Researcher: Which surface does the binder cover?

Modeller: It covers an exposed strand edge, a neighbouring helix and nearby loops on a glutaredoxin domain-containing protein from a Candidatus Lokiarchaeota archaeon. Nothing here is measured in a lab: the structures are predicted, and a computed interface score decides each effect.

Researcher: The target sequence is MSSFKIVTKKNCYFCDILANWLDQKGVEYKRLNYQDPDDFDDPLMENETFNNIFCDMSACVESLPIVVKNEEEFFYGELWDLRNNKINEERAMEVFEL

The starting minibinder, our first parent sequence, is NPRVNRLLAEIARRLRRALGPGAEVEAEFLRFPDHYLVKIIVRDKSGHVIKSALKLKEVDEESIERIRRMGERVLRAVQ

Predicted complex (target, then binder):
Amino acid sequence: MSSFKIVTKKNCYFCDILANWLDQKGVEYKRLNYQDPDDFDDPLMENETFNNIFCDMSACVESLPIVVKNEEEFFYGELWDLRNNKINEERAMEVFEL
Amino acid sequence: NPRVNRLLAEIARRLRRALGPGAEVEAEFLRFPDHYLVKIIVRDKSGHVIKSALKLKEVDEESIERIRRMGERVLRAVQ
């Protein structure tokens, strides 16, 4: 059975859209706020891993939410239809095995 | 690893063809002390960004297939 986490920040519009969609679909996931010390003991919150996957020189914050599947697959951008401010339903159904 | 590098070069070529001039495509294979990381970053000419990554404990035949599937997923996302 696949496991899912979403890496988020405070006041994140697309993070909230994704979380609401997942809740409506009944998908089990763990929400991690990369700025919340209570979440730092999760192995995904190591600075090296986060920095190497989704930071560039100026803007880690702009690459959220990040979807983590089975602790090994990381996605940003492909689940969002930014032009219409909504979830790409077809892609999300595929990623989350619905 | 030459097989991974060849596969990533092929994925990058396909992405650049799909996105056309003005787009940026990076496909990288990174070695760390206890794992490997494969990263694909796409930025189209409008500035829309897709980032995808795969963390691997080892590079074997299963890993190669996982990288191939990752590339196909990103290709579908840009079309």

What happens with Ser52 to Ala and Ala53 to Asp, in the binder's third strand?

Modeller: The predicted effect is strongly negative, and no reliable complex forms. In the parent, Ser52 only grazes the target, while Ala53 rests against target Phe74 and pairs with its backbone. A charged aspartate may be unwelcome beside that ring, though the two mutations cannot be separated.

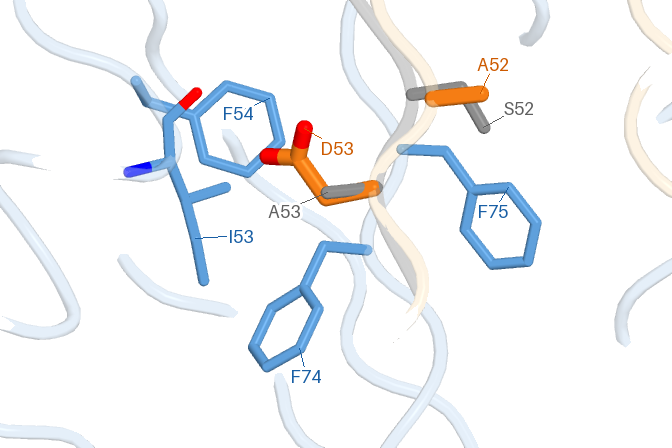
Ala53 to Asp and Ser52 to Ala overlaid on the parent pose near target Phe74 and Phe75, with old side chains gray, new ones orange and target residues blue. Only one of the repeated predictions is pictured each time, with dashes for its possible hydrogen bonds; the description keeps to bonds found in a majority of the models.

Researcher: What about Lys51 to Tyr, Ala53 to Tyr and Lys55 to Asn, along the same strand?

Modeller: This design is far inferior by the score, with no dependable pose. The three original residues hydrogen-bond, backbone to backbone, with target Tyr76, Phe74 and Glu72 respectively. Two bulky rings might force the paired strands apart.

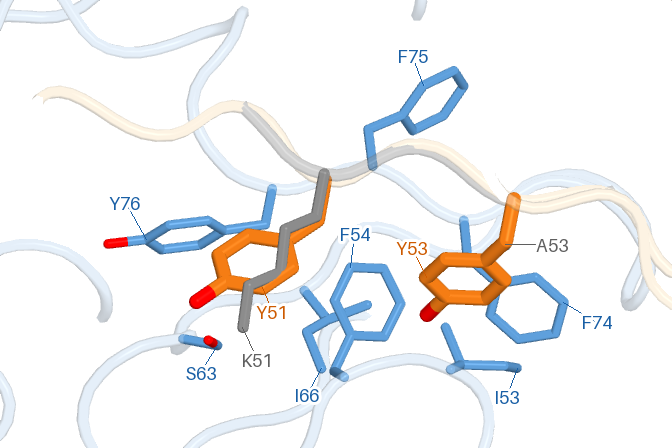
Lys51 to Tyr and Ala53 to Tyr on the parent pose, near target Ser63, Phe74 and Tyr76.

Researcher: And Phe32, Lys39 and Ala53 all to Tyr, one in each strand?

Modeller: That is expected to hurt badly, and the binder's placement becomes uncertain. Phe32 originally lies against Glu48 and Asn52 on the target helix, and Lys39 hydrogen-bonds to the Asn52 backbone. Tyrosine may crowd either that helix or target Phe74.

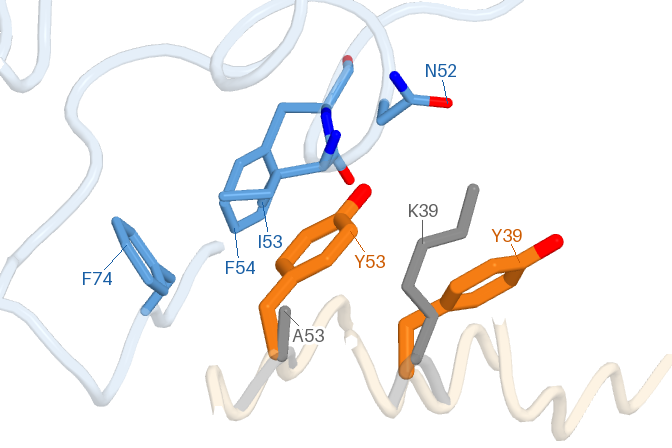
Ala53 to Tyr and Lys39 to Tyr on the parent pose, near target Asn52, Ile53 and Phe74.

Researcher: How do His48 to Met, Ala53 to Met and Leu54 to Asn fare in the third strand?

Modeller: They have a large negative predicted effect and leave no trustworthy pose. The parent's His48 leans on target Leu82, and Leu54 hardly reaches the target. Even flexible methionine may be too big at 53, although asparagine could also weaken the strand.

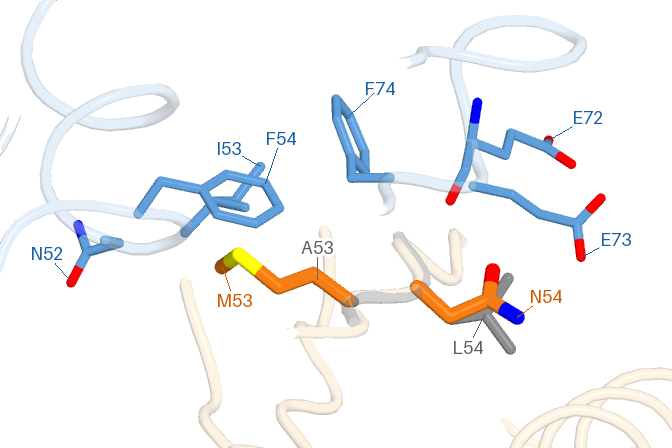
Ala53 to Met and Leu54 to Asn on the parent pose, near target Glu72, Glu73 and Phe74.

Researcher: What of His48 to Glu, Ala53 to His and Lys55 to Val?

Modeller: By the score it is much inferior, again without a credible complex. The side chains that meet target Leu82, Phe74 and Glu72 all change together. Every design so far enlarges Ala53, which suggests limited room there without proving it.

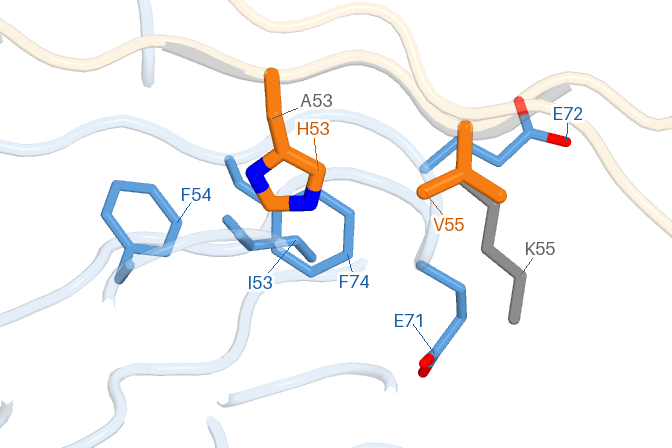
Ala53 to His and Lys55 to Val on the parent pose, near target Glu72 and Phe74.

Researcher: Suppose we make Lys51 to Ile, Ala53 to Phe and, in the second helix, Arg76 to Tyr?

Modeller: These are expected to hurt severely, and no convincing pose emerges. Isoleucine cannot make Lys51's side-chain hydrogen bond to target Ser63, tyrosine cannot replace Arg76's salt bridge to target Glu94, and position 53 grows again.

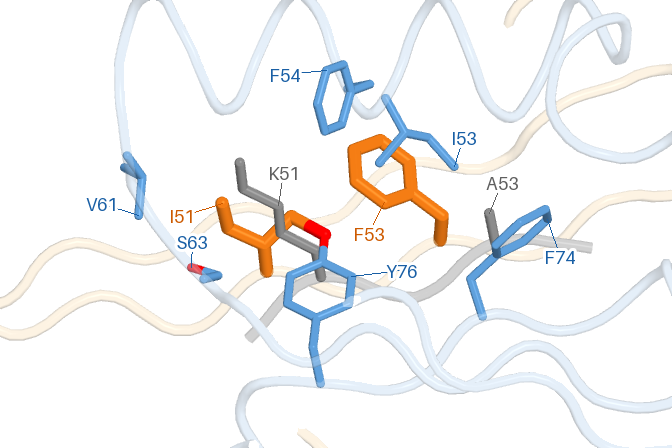
Lys51 to Ile and Ala53 to Phe, with target Phe54, Ser63, Phe74 and Tyr76.

Researcher: What about Leu37 to Phe and Lys39 to Tyr in the second strand, with Leu54 to Phe?

Modeller: The predicted effect is plainly negative. Phe37 meets target Thr49, Ile53 and Phe74, Tyr39 meets Ile53, and Phe54 meets Glu73. However, binder positions 32, 37 and 39 all lose target Asn52, including Lys39's hydrogen bond. The added aromatic contact apparently fails to compensate.

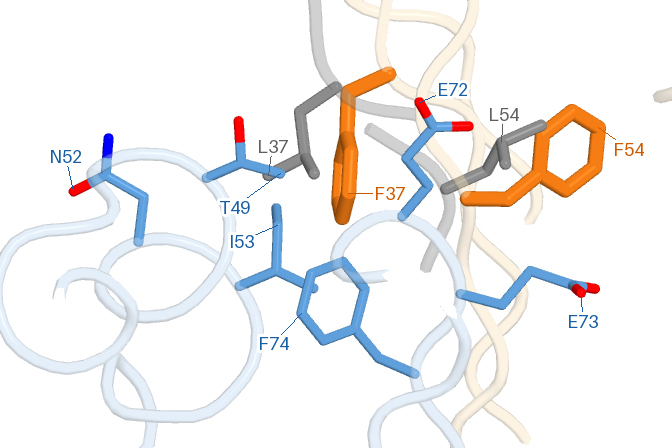
Leu37 to Phe and Leu54 to Phe, with target Asn52, Ile53, Glu73 and Phe74.

Researcher: And Lys51 to Ile, Leu54 to Ile and, in the second helix, Arg73 to Phe?

Modeller: This is far inferior by the score, with no reliable placement even though Ala53 stays. Arg73's salt bridges to target Glu73 and Glu78 become impossible, as does Lys51's bond to Ser63. Removing two positive charges may suit this acidic surface poorly.

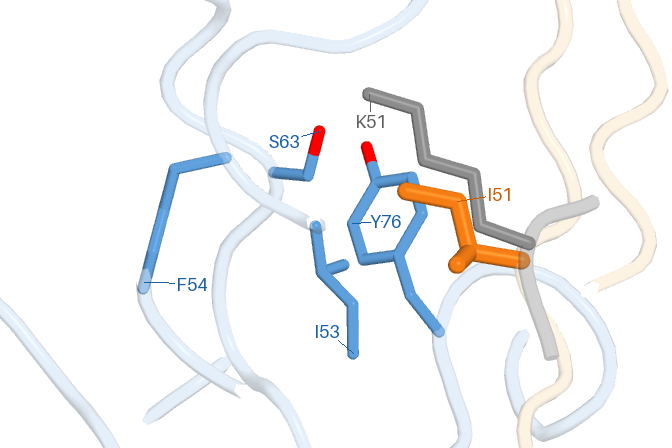
Lys51 to Ile, with target Phe54, Ser63 and Tyr76.

Researcher: How about His48 to Asn with Arg73 to His?

Modeller: The pair is expected to help clearly, and this becomes the parent sequence. Asn48 keeps the contact with target Leu82. His73 gives up the salt bridges, so they are evidently dispensable, and settles against target Arg91, perhaps because it is mostly uncharged. Binder Ser52 gains a hydrogen bond to Glu78, and Leu37 reaches Thr49. Neither mutation can be credited alone.

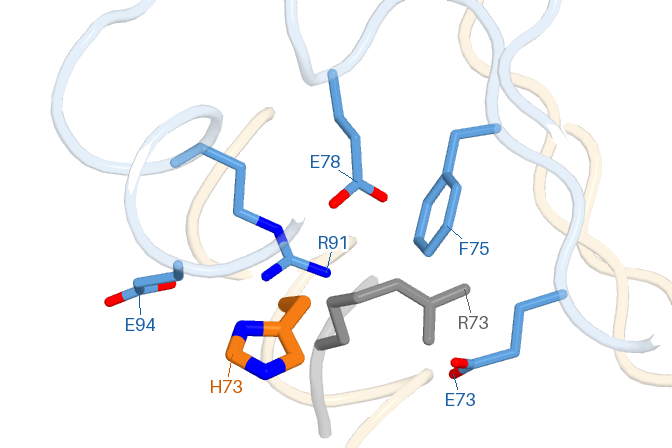
Arg73 to His, with target Glu73, Glu78 and Arg91.

Researcher: What follows from His35 to Phe in the second strand, Lys51 to Ile and Arg76 to Leu?

Modeller: The design is clearly inferior by the score. Phe35 still touches target Thr49 but cannot hydrogen-bond to it. Ile51 keeps the backbone pairing with Tyr76 and loses Ser63, while Leu76 loses the Glu94 salt bridge. Binder Ser52's bond to Glu78 also goes. These polar partners seem poorly served by hydrophobic replacements.

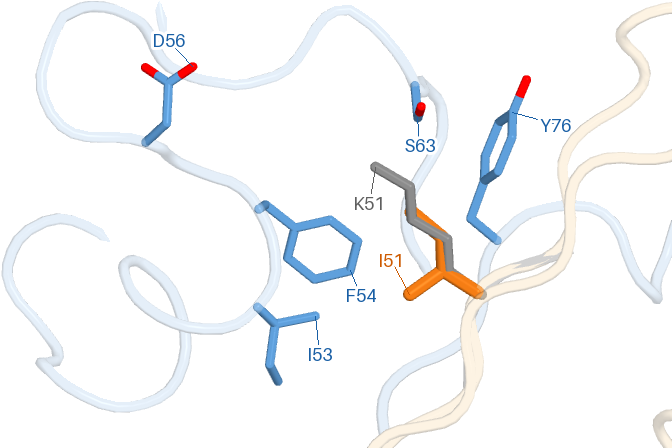
Lys51 to Ile, with target Phe54, Asp56, Ser63 and Tyr76.

Researcher: And Ser52 to Tyr with Ala53 to Thr?

Modeller: A strongly negative effect is predicted, with no dependable complex. The parent's Ser52 bonds to target Glu78, and Ala53 fits against target Ile53 and Phe74. Threonine usually suits strands, but either its branch or the tyrosine ring may be too large here.

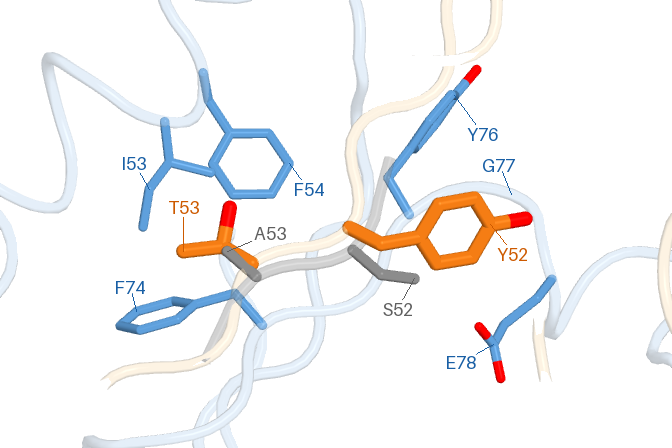
Ala53 to Thr and Ser52 to Tyr on the parent pose, near target Ile53, Phe74 and Glu78.

Researcher: What about Leu30 to Val in the first strand, with Ile50 to Met and Ala53 to Gly in the third?

Modeller: This design is far superior by the score and becomes the parent sequence. Gly53 keeps the backbone bond to target Phe74 while shedding alanine's side-chain contacts. Met50 reaches Glu78 as well as Gly77, and Val30 brushes Asn52. Binder His35 and Lys39 gain contacts with target Glu48 and Ile53. Glycine may let the surfaces sit closer, but the credit belongs to the set.

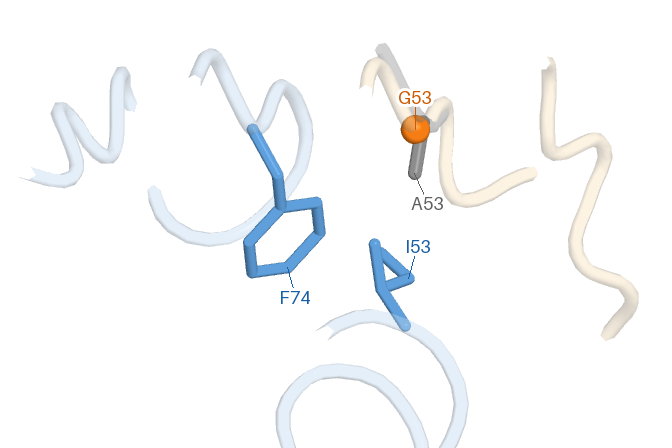
Ala53 to Gly, with target Ile53 and Phe74.

Researcher: How do His73 to Lys and Val74 to His fare in the second helix?

Modeller: They are expected to hurt considerably. Lys73 still lies against target Arg91, but now brings a like charge, a plausible penalty. His74 loses valine's faint contact with Glu78, and binder Ser52's hydrogen bond to that glutamate disappears.

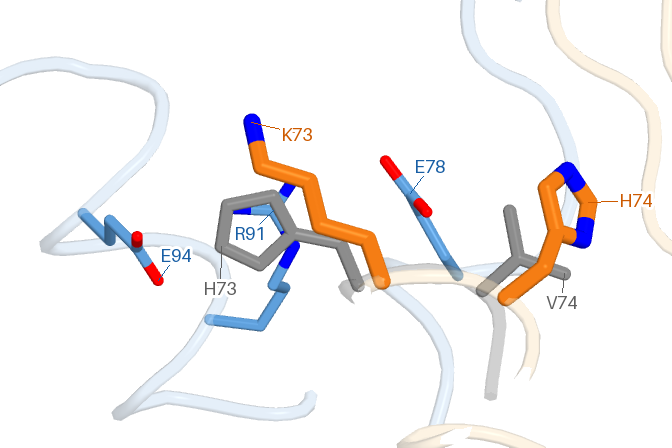
His73 to Lys and Val74 to His, with target Glu78, Arg91 and Glu94.

Researcher: And Lys55 to Ala, with Val59 to Ile in the following loop?

Modeller: The predicted effect is large and negative. Ala55 touches target Phe74 but loses both packing and backbone pairing with Glu72, so this end of the strand may loosen. Position 59 has no lasting target contact in either form, leaving its role unexplained.

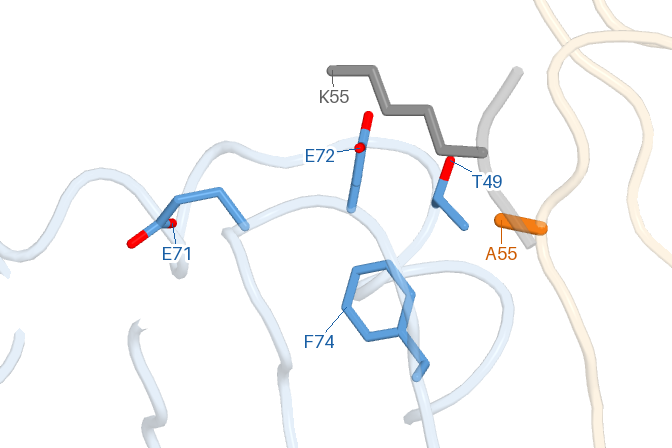
Lys55 to Ala, with target Glu72 and Phe74.

Researcher: What about Asp34 to Gly in a loop and Ile41 to Gly in the second strand?

Modeller: The result is much inferior by the score, despite removing Asp34's like-charge encounter with target Glu48. Ile41 only skims target Ile53, yet binder Lys39 now loses Ile53 and Lys51 loses Ser63. The glycines may weaken the sheet that positions those lysines.

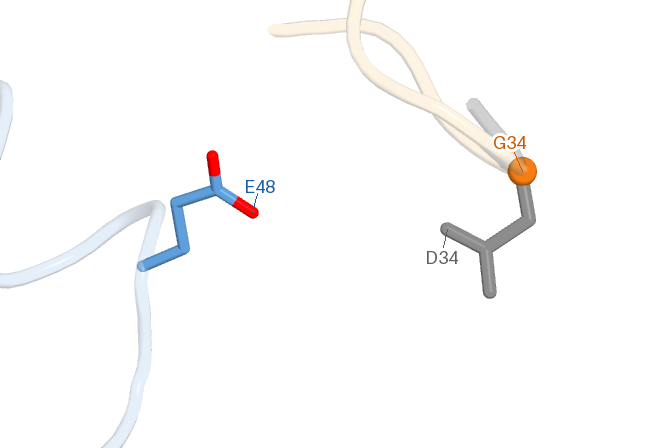
Asp34 to Gly, with target Glu48.

Researcher: And Arg31 to Val in the first strand, with Ser46 to Glu in a loop?

Modeller: The predicted effect is essentially neutral, and the parent stays. Neither position holds a steady contact with the target before or after, which fits that result.

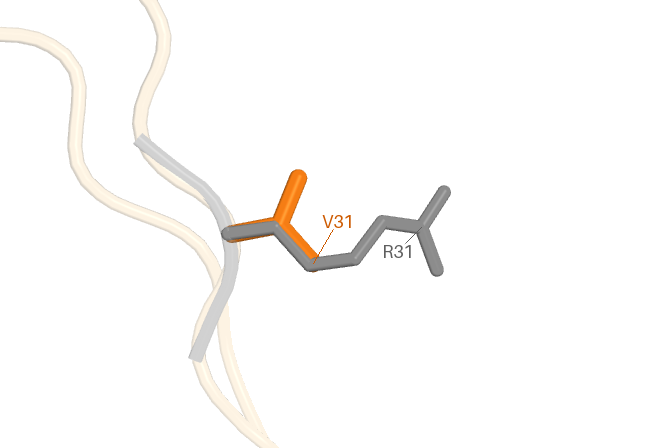
Arg31 to Val, with no target residue near enough to draw.

Researcher: What happens with Leu37 to Glu, Lys39 to Leu and Val74 to Gln?

Modeller: That combination is expected to hurt greatly. Glu37 adds hydrogen bonds to target Thr49 and Asn52 but stops packing against Ile53. Leu39 keeps Ile53 and loses both bonds to Asn52, while Gln74 still just grazes Glu78. The new bonds may not repay the cost of putting a charge where leucine fits.

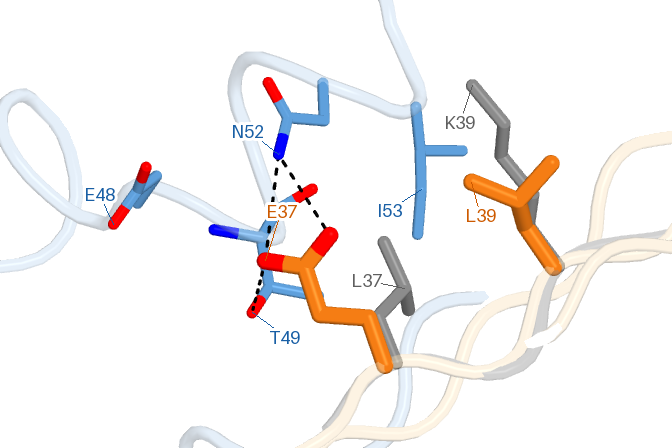
Leu37 to Glu and Lys39 to Leu, with target Thr49, Asn52 and Ile53.

Researcher: How about Arg3 to Glu in the first helix, Val49 to Thr and Lys55 to Ala?

Modeller: By the score it is about level, so the parent stays. Position 3 makes no steady target contact, and Thr49 rests on target Tyr76 as valine does. This time Ala55 keeps its packing and backbone bond with Glu72, suggesting that the pairing matters more than the lysine.

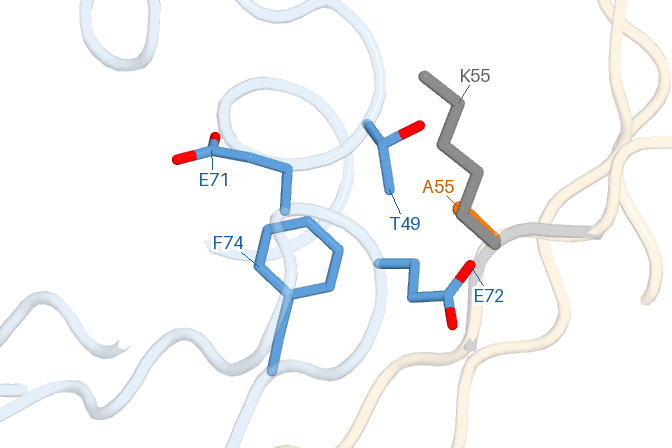
Lys55 to Ala, with target Glu71, Glu72 and Phe74.

Researcher: Which design is best overall?

Modeller: The one combining His48 to Asn, Arg73 to His, Leu30 to Val, Ile50 to Met and Ala53 to Gly. It is far superior to the start by the score, with a confidently predicted interface.

Its sequence is NPRVNRLLAEIARRLRRALGPGAEVEAEFVRFPDHYLVKIIVRDKSGNVMKSGLKLKEVDEESIERIRRMGEHVLRAVQ

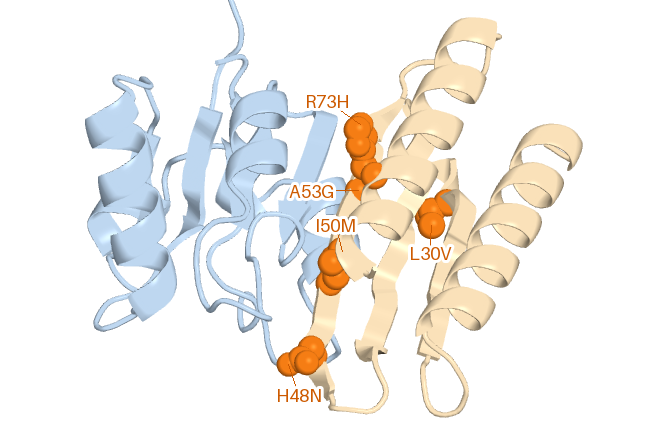
The whole final complex, with the target pale blue, the binder pale orange and side chains that differ from the start as orange spheres.

Researcher: What does this target want from a binder?

Modeller: The predictions favor a strand whose positions 51, 53 and 55 pair with the backbone of target Tyr76, Phe74 and Glu72. They favor glycine at 53, lysine at 51 to reach Ser63, serine at 52 to bond with Glu78, and methionine at 50 against Gly77 and Glu78.

Against the target helix, the preferred set is His35 bonding to Thr49, hydrophobic Phe32 and Leu37 for packing, and Lys39 bonding to Asn52. On the binder's helix, His73 sits against target Arg91, while Arg66 and Arg76 form salt bridges to target glutamates.

Because the mutations come in groups, individual preferences remain inferences. Still, the predictions argue against anything larger than alanine at 53, lysine beside target Arg91, hydrophobic replacements for the hydrogen-bonding side chains, and removing supporting side chains such as binder Ile41.